# Substitutions in a minibinder against a nickel-type superoxide dismutase maturation protease

The target is the nickel-type superoxide dismutase maturation protease from the Terrabacteria group.

Target sequence: MLPMDGLRASQAGDYWRWLCRRYRRFRVTGRSMLPTLNPGTELLYNPHAYQQQAPAPGDIVIAQHPQQPDLPIVKRVELILPDGAIVLRGDNRAESSDSLAFGPVAPALILGRVICTFP

Starting binder sequence: VSYIPYEEFRRRLRELFAEFARIARELGIELPPPVELDSEEDYRDRPRLYDDLVDFLAAWLRARRPVARRFGEEVVARFAELLRALAAQ

Modelled complex:
Amino acid sequence: MLPMDGLRASQAGDYWRWLCRRYRRFRVTGRSMLPTLNPGTELLYNPHAYQQQAPAPGDIVIAQHPQQPDLPIVKRVELILPDGAIVLRGDNRAESSDSLAFGPVAPALILGRVICTFP
Amino acid sequence: VSYIPYEEFRRRLRELFAEFARIARELGIELPPPVELDSEEDYRDRPRLYDDLVDFLAAWLRARRPVARRFGEEVVARFAELLRALAAQ
Repeated sequence: MLPMDGLRASQAGDYWRWLCRRYRRFRVTGRSMLPTLNPGTELLYNPHAYQQQAPAPGDIVIAQHPQQPDLPIVKRVELILPDGAIVLRGDNRAESSDSLAFGPVAPALILGRVICTFP
Repeated sequence: VSYIPYEEFRRRLRELFAEFARIARELGIELPPPVELDSEEDYRDRPRLYDDLVDFLAAWLRARRPVARRFGEEVVARFAELLRALAAQ
């Protein structure tokens, strides 16, 4: 972002627009990440976060559901198995459908790392 | 992925923990207590059992030394197989 203008009318809007082009949005629709993420919360995630590194335990990620290919989900990385498969769990254990239901997922199903809530 | 009956799952789990203990003793690695299945009711509490098994495996992976990596790989693969089977319905 160019500094020449700190107070120029377009700059705050330009920053948010730049973030939206670089990152992707995801809307939380379920209760599986309570209390960390409320239903209806908008997230930004980096689809390129894992091109050069593996997910780490504690990361919140967007993943493709292994049994429903058009269904992206948000979960926390709990464990990386030695073969690279990733155990995903929701923060709300009682109301999460995650690796307990569908097993560890292949790294290719991880779509990106959640960066922040949006706005 | 196949359902594993309680008695078979318990037997395979005990065998795996015995192997982890053997390797840990030989290599001087400290491990958390093994996960025990004392009843079929414990087996039906899948979320708790799954979390306990994941916690144990995470502790093993943190504690192993580079030389132990080779000795434990087959045992870890069999453990991961049980985790996958536990997730199946």

All structures and binding effects described here are predicted by computation; none has been measured.

## Helix 3 and the target strand around Leu79

The first candidate is V54M+R84Y. In the starting binder, Val54 of helix 3 rests against target Glu78 and Leu79, while Arg84 of helix 4 forms a salt bridge with target Asp83 and contacts Pro104. The candidate is predicted to bind far worse than the start. No reliable binding mode emerges, perhaps because methionine crowds the strand or because tyrosine cannot replace the charge pair.

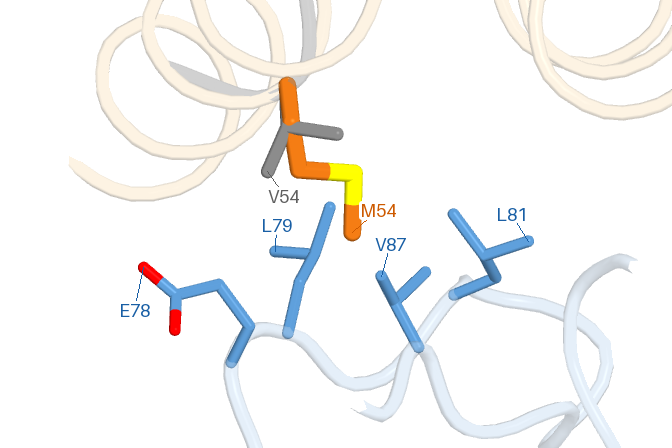
V54M overlaid on the earlier pose near target Glu78, Leu79 and Val87, with the old side chain gray, the new one orange and target residues blue. These views use one predicted model apiece and draw its polar contacts as dashes; the discussion ignores those that don't recur across predictions.

L61Q+E73D alters binder Leu61, which only grazes target Leu79, Ile80 and Pro82, and Glu73, which has no lasting contact. The modelled interface improves, and both substitutions are carried forward. Gln61 hydrogen-bonds to the backbone of target Ile80, and Asp73 lies against target Pro82. Target Arg89 also gains packing from binder Val54 and a salt bridge from Asp55. An amide can satisfy exposed strand backbone as leucine cannot, which may help, though neither substitution is tested alone.

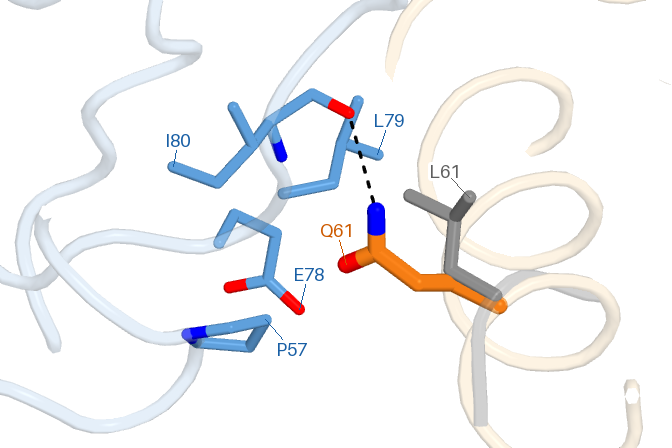
L61Q near target Glu78, Leu79 and Ile80, with the old binder overlaid on the new pose.

In L57R+A80G, the binder residues replaced are Leu57, which contacts target Leu79, and Ala80, which contacts target Leu81. This pair comes out far behind the best design so far in the prediction, and the binder cannot be placed with confidence. A charge against a leucine is probably costly, and glycine both removes a packing methyl group and tends to loosen a helix.

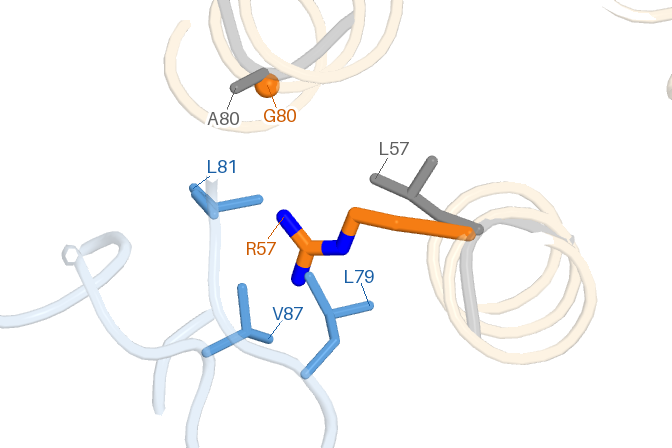
L57R+A80G overlaid on the earlier pose, with target Leu79, Leu81 and Val87.

V54Y+D73M changes binder Val54, now seated among target Glu78, Val87 and Arg89, and Asp73, which touches target Pro82. The result is far inferior by the score. The complex has no well-defined arrangement; an aromatic ring may be too large for the valine's site, although Met73 could also contribute.

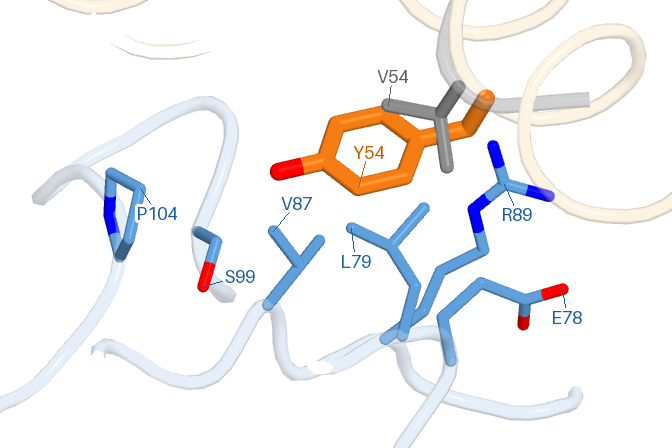
V54Y superimposed on the earlier pose among target Glu78, Leu79, Val87 and Arg89.

V54G, on its own, removes the binder side chain that meets target Glu78, Val87 and Arg89. The modelled interface deteriorates sharply, leaving no dependable pose. Valine evidently supplies packing or helix stability that glycine lacks. Together with the paired methionine and tyrosine candidates, this suggests a site suited to a compact hydrophobic residue.

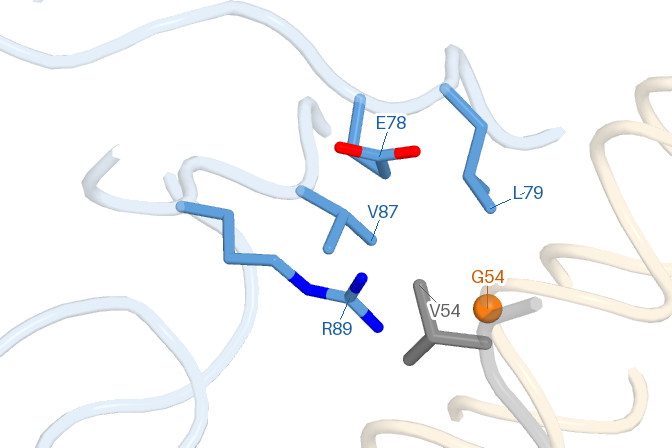
V54G overlaid on the earlier pose, with target Glu78, Leu79, Val87 and Arg89.

A58L+V76S replaces binder Ala58, in faint contact with target Glu78 and Leu79, and Val76, which leans on target Pro82. The candidate is predicted to bind much worse. Leu58 reaches target Leu79 and Ser76 still meets Pro82, but binder Val54 and Asp55 lose their interactions with target Arg89. The larger leucine may shift helix 3, and serine is probably a poorer partner for a proline ring.

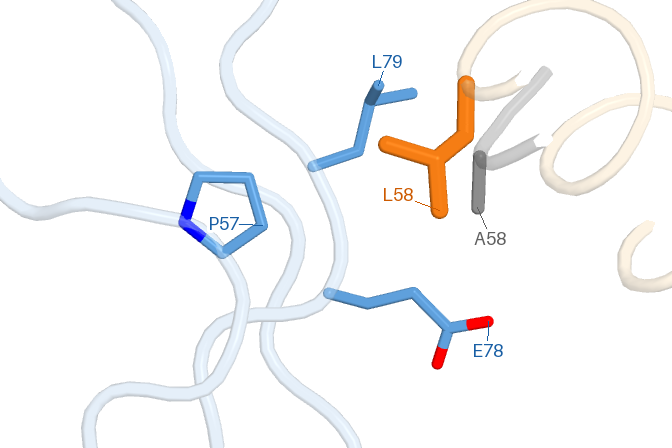
A58L beside target Pro57, Glu78 and Leu79.

## The periphery of the interface

F20M+R46I involves binder Phe20 in helix 1, without a consistent target contact, and Arg46 in helix 3, which brushes target Leu100. The pair comes out ahead in the prediction and is retained. Neither new residue makes more contact than its predecessor; meanwhile, binder Val54 leaves target Glu78, and Gln61 loses its hydrogen bond. The contacts do not explain the gain.

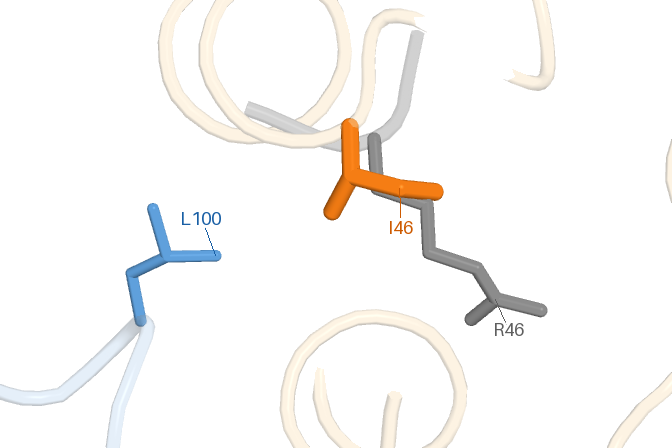
R46I beside target Leu100.

R69P places proline in a binder loop, where Arg69 makes no sustained contact with the target. It is superior by the score and joins the best design so far. Pro69 does not engage the target either, but the hydrogen bond from binder Gln61 to the backbone of target Ile80 returns. Proline restricts backbone motion, so it may steady the loop between helices 3 and 4.

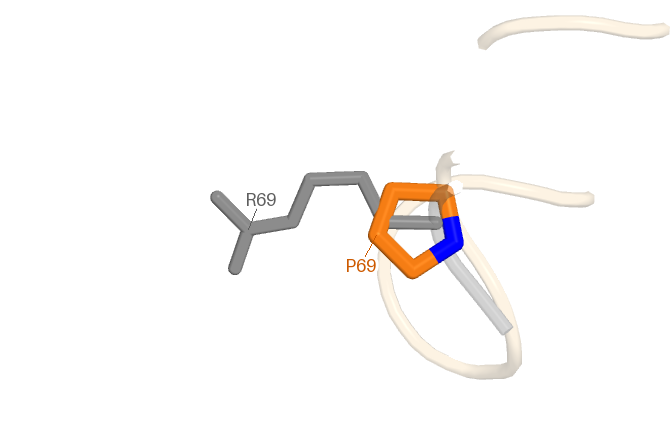
R69P in the binder loop, with no target residue near enough to be drawn.

## The shared face of helices 3 and 4

D55M+L57I alters binder Asp55, salt-bridged to target Arg89 and Arg93, and Leu57, which lies on target Leu79. The modelled interface deteriorates greatly, and no convincing complex forms. Methionine cannot pair with the arginines' charge, a plausible cause, while β-branched isoleucine may also fit differently from leucine.

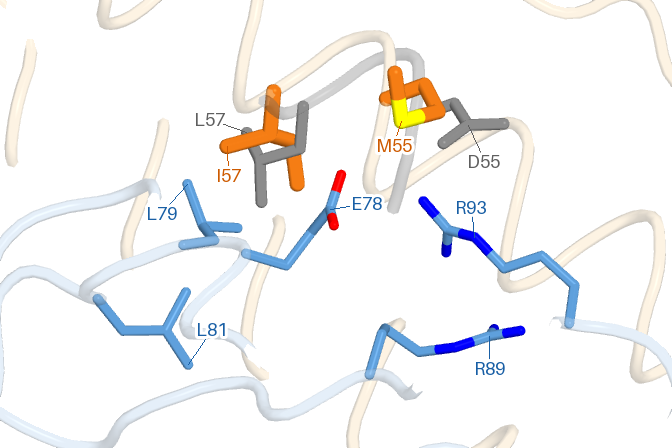
D55M+L57I with target Glu78, Leu79, Leu81, Arg89 and Arg93.

With I46L+D73F, the changes fall on binder Ile46, which skims target Leu100, and Asp73, which sits against target Pro82. This candidate is predicted to bind far worse, and its position on the target is uncertain. Exchanging a small acid for an aromatic ring is the more drastic change and the likelier cause, but its effect is not isolated.

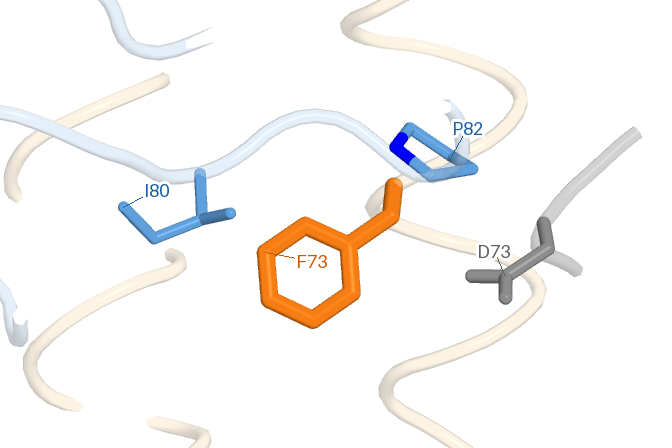
D73F overlaid on the earlier pose near target Ile80 and Pro82.

A77W enlarges binder Ala77, a helix 4 residue in light contact with target Pro82. By the score, it is far inferior. Trp77 does settle against that proline, but binder Gln61 loses its hydrogen bond to target Ile80. The indole may wedge the surfaces apart, so that a new contact costs more than it contributes.

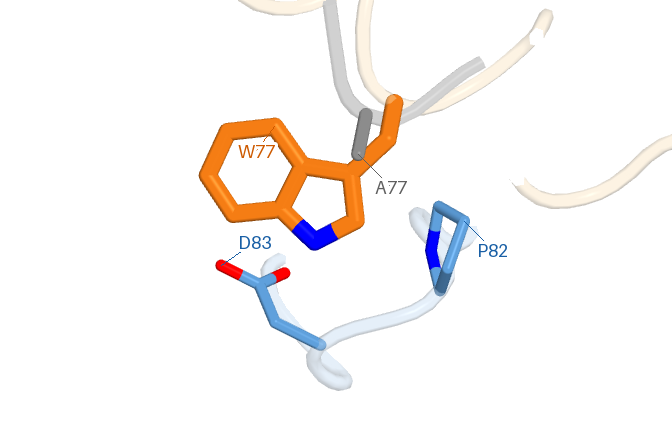
A77W beside target Pro82 and Asp83.

A58Y+R84L replaces binder Ala58, just within reach of target Glu78 and Leu79, and Arg84, which pairs with target Asp83 and lies along Pro104. It comes out far behind in the prediction, without a trustworthy pose. Tyrosine may crowd the strand, and leucine at position 84 gives up the salt bridge, as tyrosine there also does.

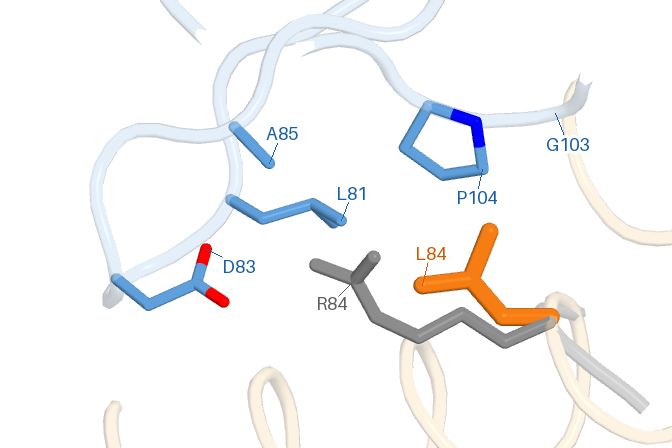
R84L superimposed on the earlier pose near target Leu81, Asp83 and Pro104.

A58S+L86F again changes binder Ala58, marginally in touch with target Glu78 and Leu79, along with Leu86, which has no regular target partner. The candidate is predicted to bind worse. Ser58 contacts and hydrogen-bonds to target Glu78, and Phe86 remains unengaged, so the contacts do not account for the decline. Serine's lower helix propensity or altered packing within the binder might.

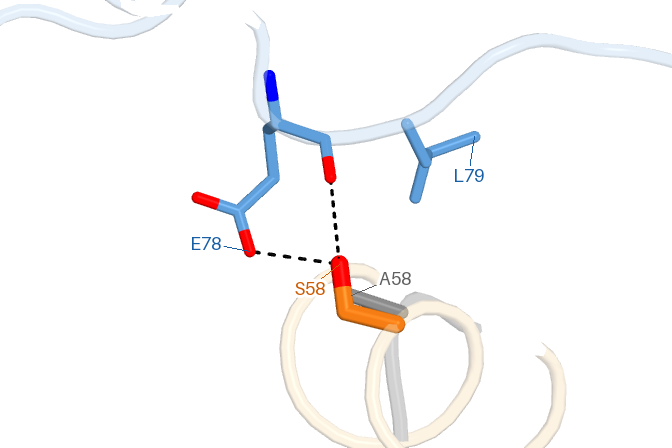
A58S next to target Glu78 and Leu79.

D51G+D73E removes the side chain of binder Asp51, salt-bridged to target Arg89, and returns Asp73, which contacts target Pro82, to glutamate. The modelled interface deteriorates. Gly51 only grazes target Leu100, and Glu73 has no stable contact. Binder Pro47, Val54 and Gln61 lose their interactions with target Leu100, Arg89 and Ile80, respectively. Target Glu78 gains packing from binder Ala58 and a salt bridge from Arg62, but also nears the like charge of Asp55. The pattern suggests that helix 3 slips into a less favorable position.

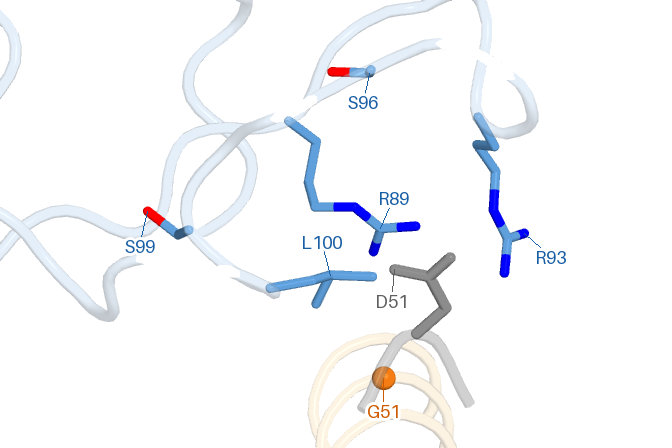
D51G with target Arg89, Arg93, Ser99 and Leu100.

D73M+A80V modifies helix 4, where binder Asp73 meets target Pro82 and binder Ala80 meets target Leu81. The pair is greatly inferior by the score and yields no reliable binding mode. Valine may overfill the space at position 80. Every candidate with a large hydrophobic residue at position 73 also fares badly, though always alongside another substitution.

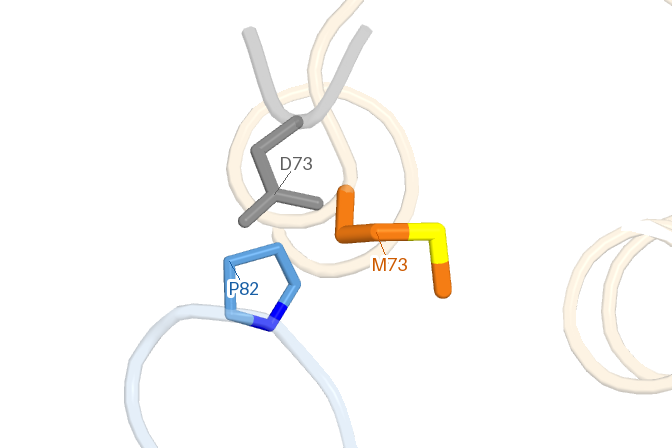
D73M overlaid on the earlier pose beside target Pro82.

## The target surface around Arg89 and Leu100

E40R+D51G reverses the charge of binder Glu40, a helix 2 residue without lasting target contact, and removes Asp51, a salt-bridge partner of target Arg89. The candidate is predicted to bind much worse. Arg40 stays unengaged, and Gly51 merely brushes target Arg89 and Leu100. Binder Pro47, Val54 and Gln61 lose the same interactions as in D51G+D73E, while Asp55 and Ala58 again approach target Glu78. The recurrence points to D51G as the probable source of the rearrangement.

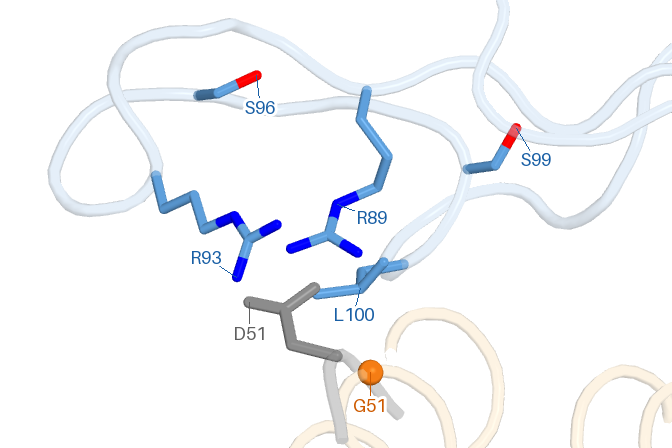
D51G near target Arg89, Arg93, Ser96 and Leu100.

A77S+A87N replaces binder Ala77, lightly touching target Pro82, and Ala87, lightly touching target Leu100 and Gly103. The modelled interface improves, and both substitutions are kept. Ser77 remains a marginal contact, whereas Asn87 hydrogen-bonds to the backbone of target Ser99 and Leu100 and rests on Gly103. Binder Val54 gains contact with target Leu79, although Asp55 nears the like-charged target Glu78. Pairing an amide with exposed backbone at the end of a short helix is a plausible benefit, but a contribution from Ser77 cannot be excluded.

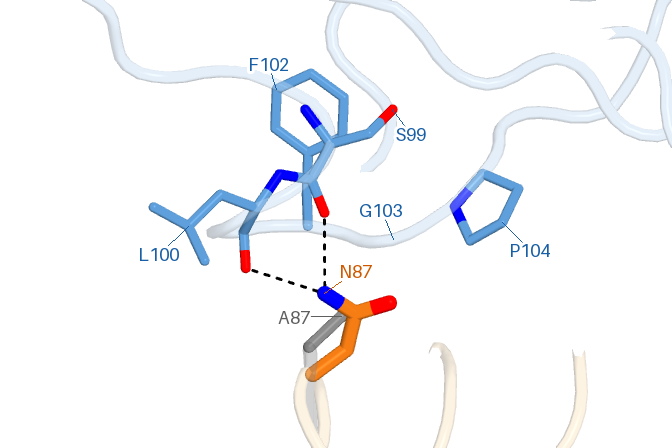
A87N with target Ser99, Leu100, Gly103 and Pro104.

D51G+D55E changes binder Asp51, paired with target Arg89, and Asp55, paired with target Arg89 and Arg93 and close to Glu78. In the prediction, it comes out far behind the best design so far. Gly51 scarcely reaches Arg89, and Glu55 bridges only to Arg93. Binder Val54 loses target Leu79 and Arg89, and binder Gln61 loses its hydrogen bond. A longer acid at position 55 apparently cannot make up for the missing Asp51.

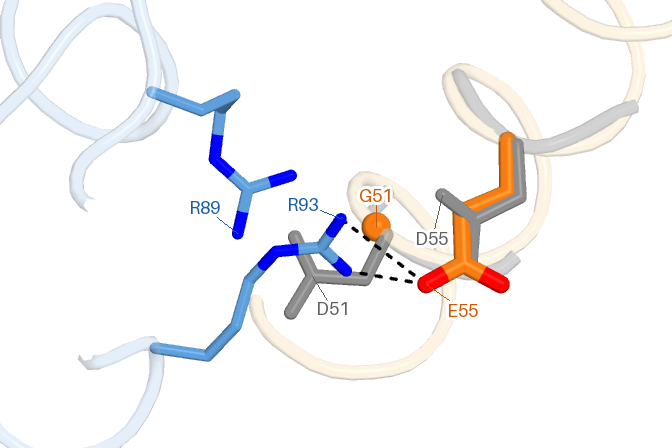
D51G+D55E beside target Arg89 and Arg93.

Y50L+N87M replaces binder Tyr50, which lies against target Ser99 and Leu100 and hydrogen-bonds to the Ser99 backbone, and binder Asn87, which bonds to the backbone of both and contacts target Gly103. The pair is predicted to bind far worse, with no settled placement on the target. Neither new side chain can donate a hydrogen bond, which suggests that hydrophobic contact alone is insufficient here.

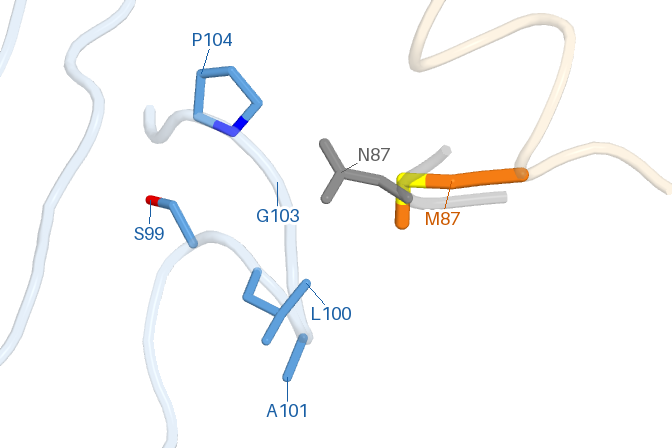
N87M overlaid on the earlier pose near target Ser99, Leu100 and Gly103.

## The interface as a whole

The best design overall carries F20M+R46I+L61Q+R69P+E73D+A77S+A87N. It is predicted to bind far better than the starting binder, and its interface is modelled with confidence.

Final binder sequence: VSYIPYEEFRRRLRELFAEMARIARELGIELPPPVELDSEEDYRDIPRLYDDLVDFLAAWQRARRPVAPRFGDEVVSRFAELLRALNAQ

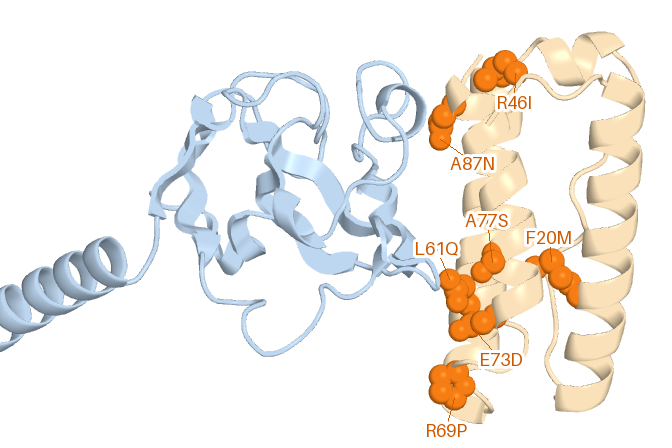
The final complex, with the target pale blue, the binder pale orange and side chains that differ from the start shown as orange spheres.

The predictions favor a binder whose helices 3 and 4 present a closely fitted hydrophobic center. Binder Val54 meets target Leu79, Val87 and Arg89, and it has the most direct support from a single substitution. Around it, binder Leu57 and Ala58 cover target Leu79, while binder Pro47, Val76 and Ala80 meet target Leu100, Pro82 and Leu81, respectively.

Beside this center, they favor complementary charges: aspartates at binder positions 51 and 55 facing the target's Arg89 and Arg93 patch, and arginine at 84 facing target Asp83. They also favor side chains that hydrogen-bond to the target backbone, with binder Gln61 reaching Ile80, Tyr50 reaching Ser99, and Asn87 reaching Ser99 and Leu100. A short aspartate at binder position 73 and a loop proline at 69 complete the preferred design. Most of these preferences are inferred from paired substitutions.

The predictions argue against glycine at binder positions 51, 54 and 80, bulky residues at 54, 58, 73 and 77, and a charge at 57. They likewise disfavor trading salt bridges or backbone hydrogen bonds for extra hydrophobic surface.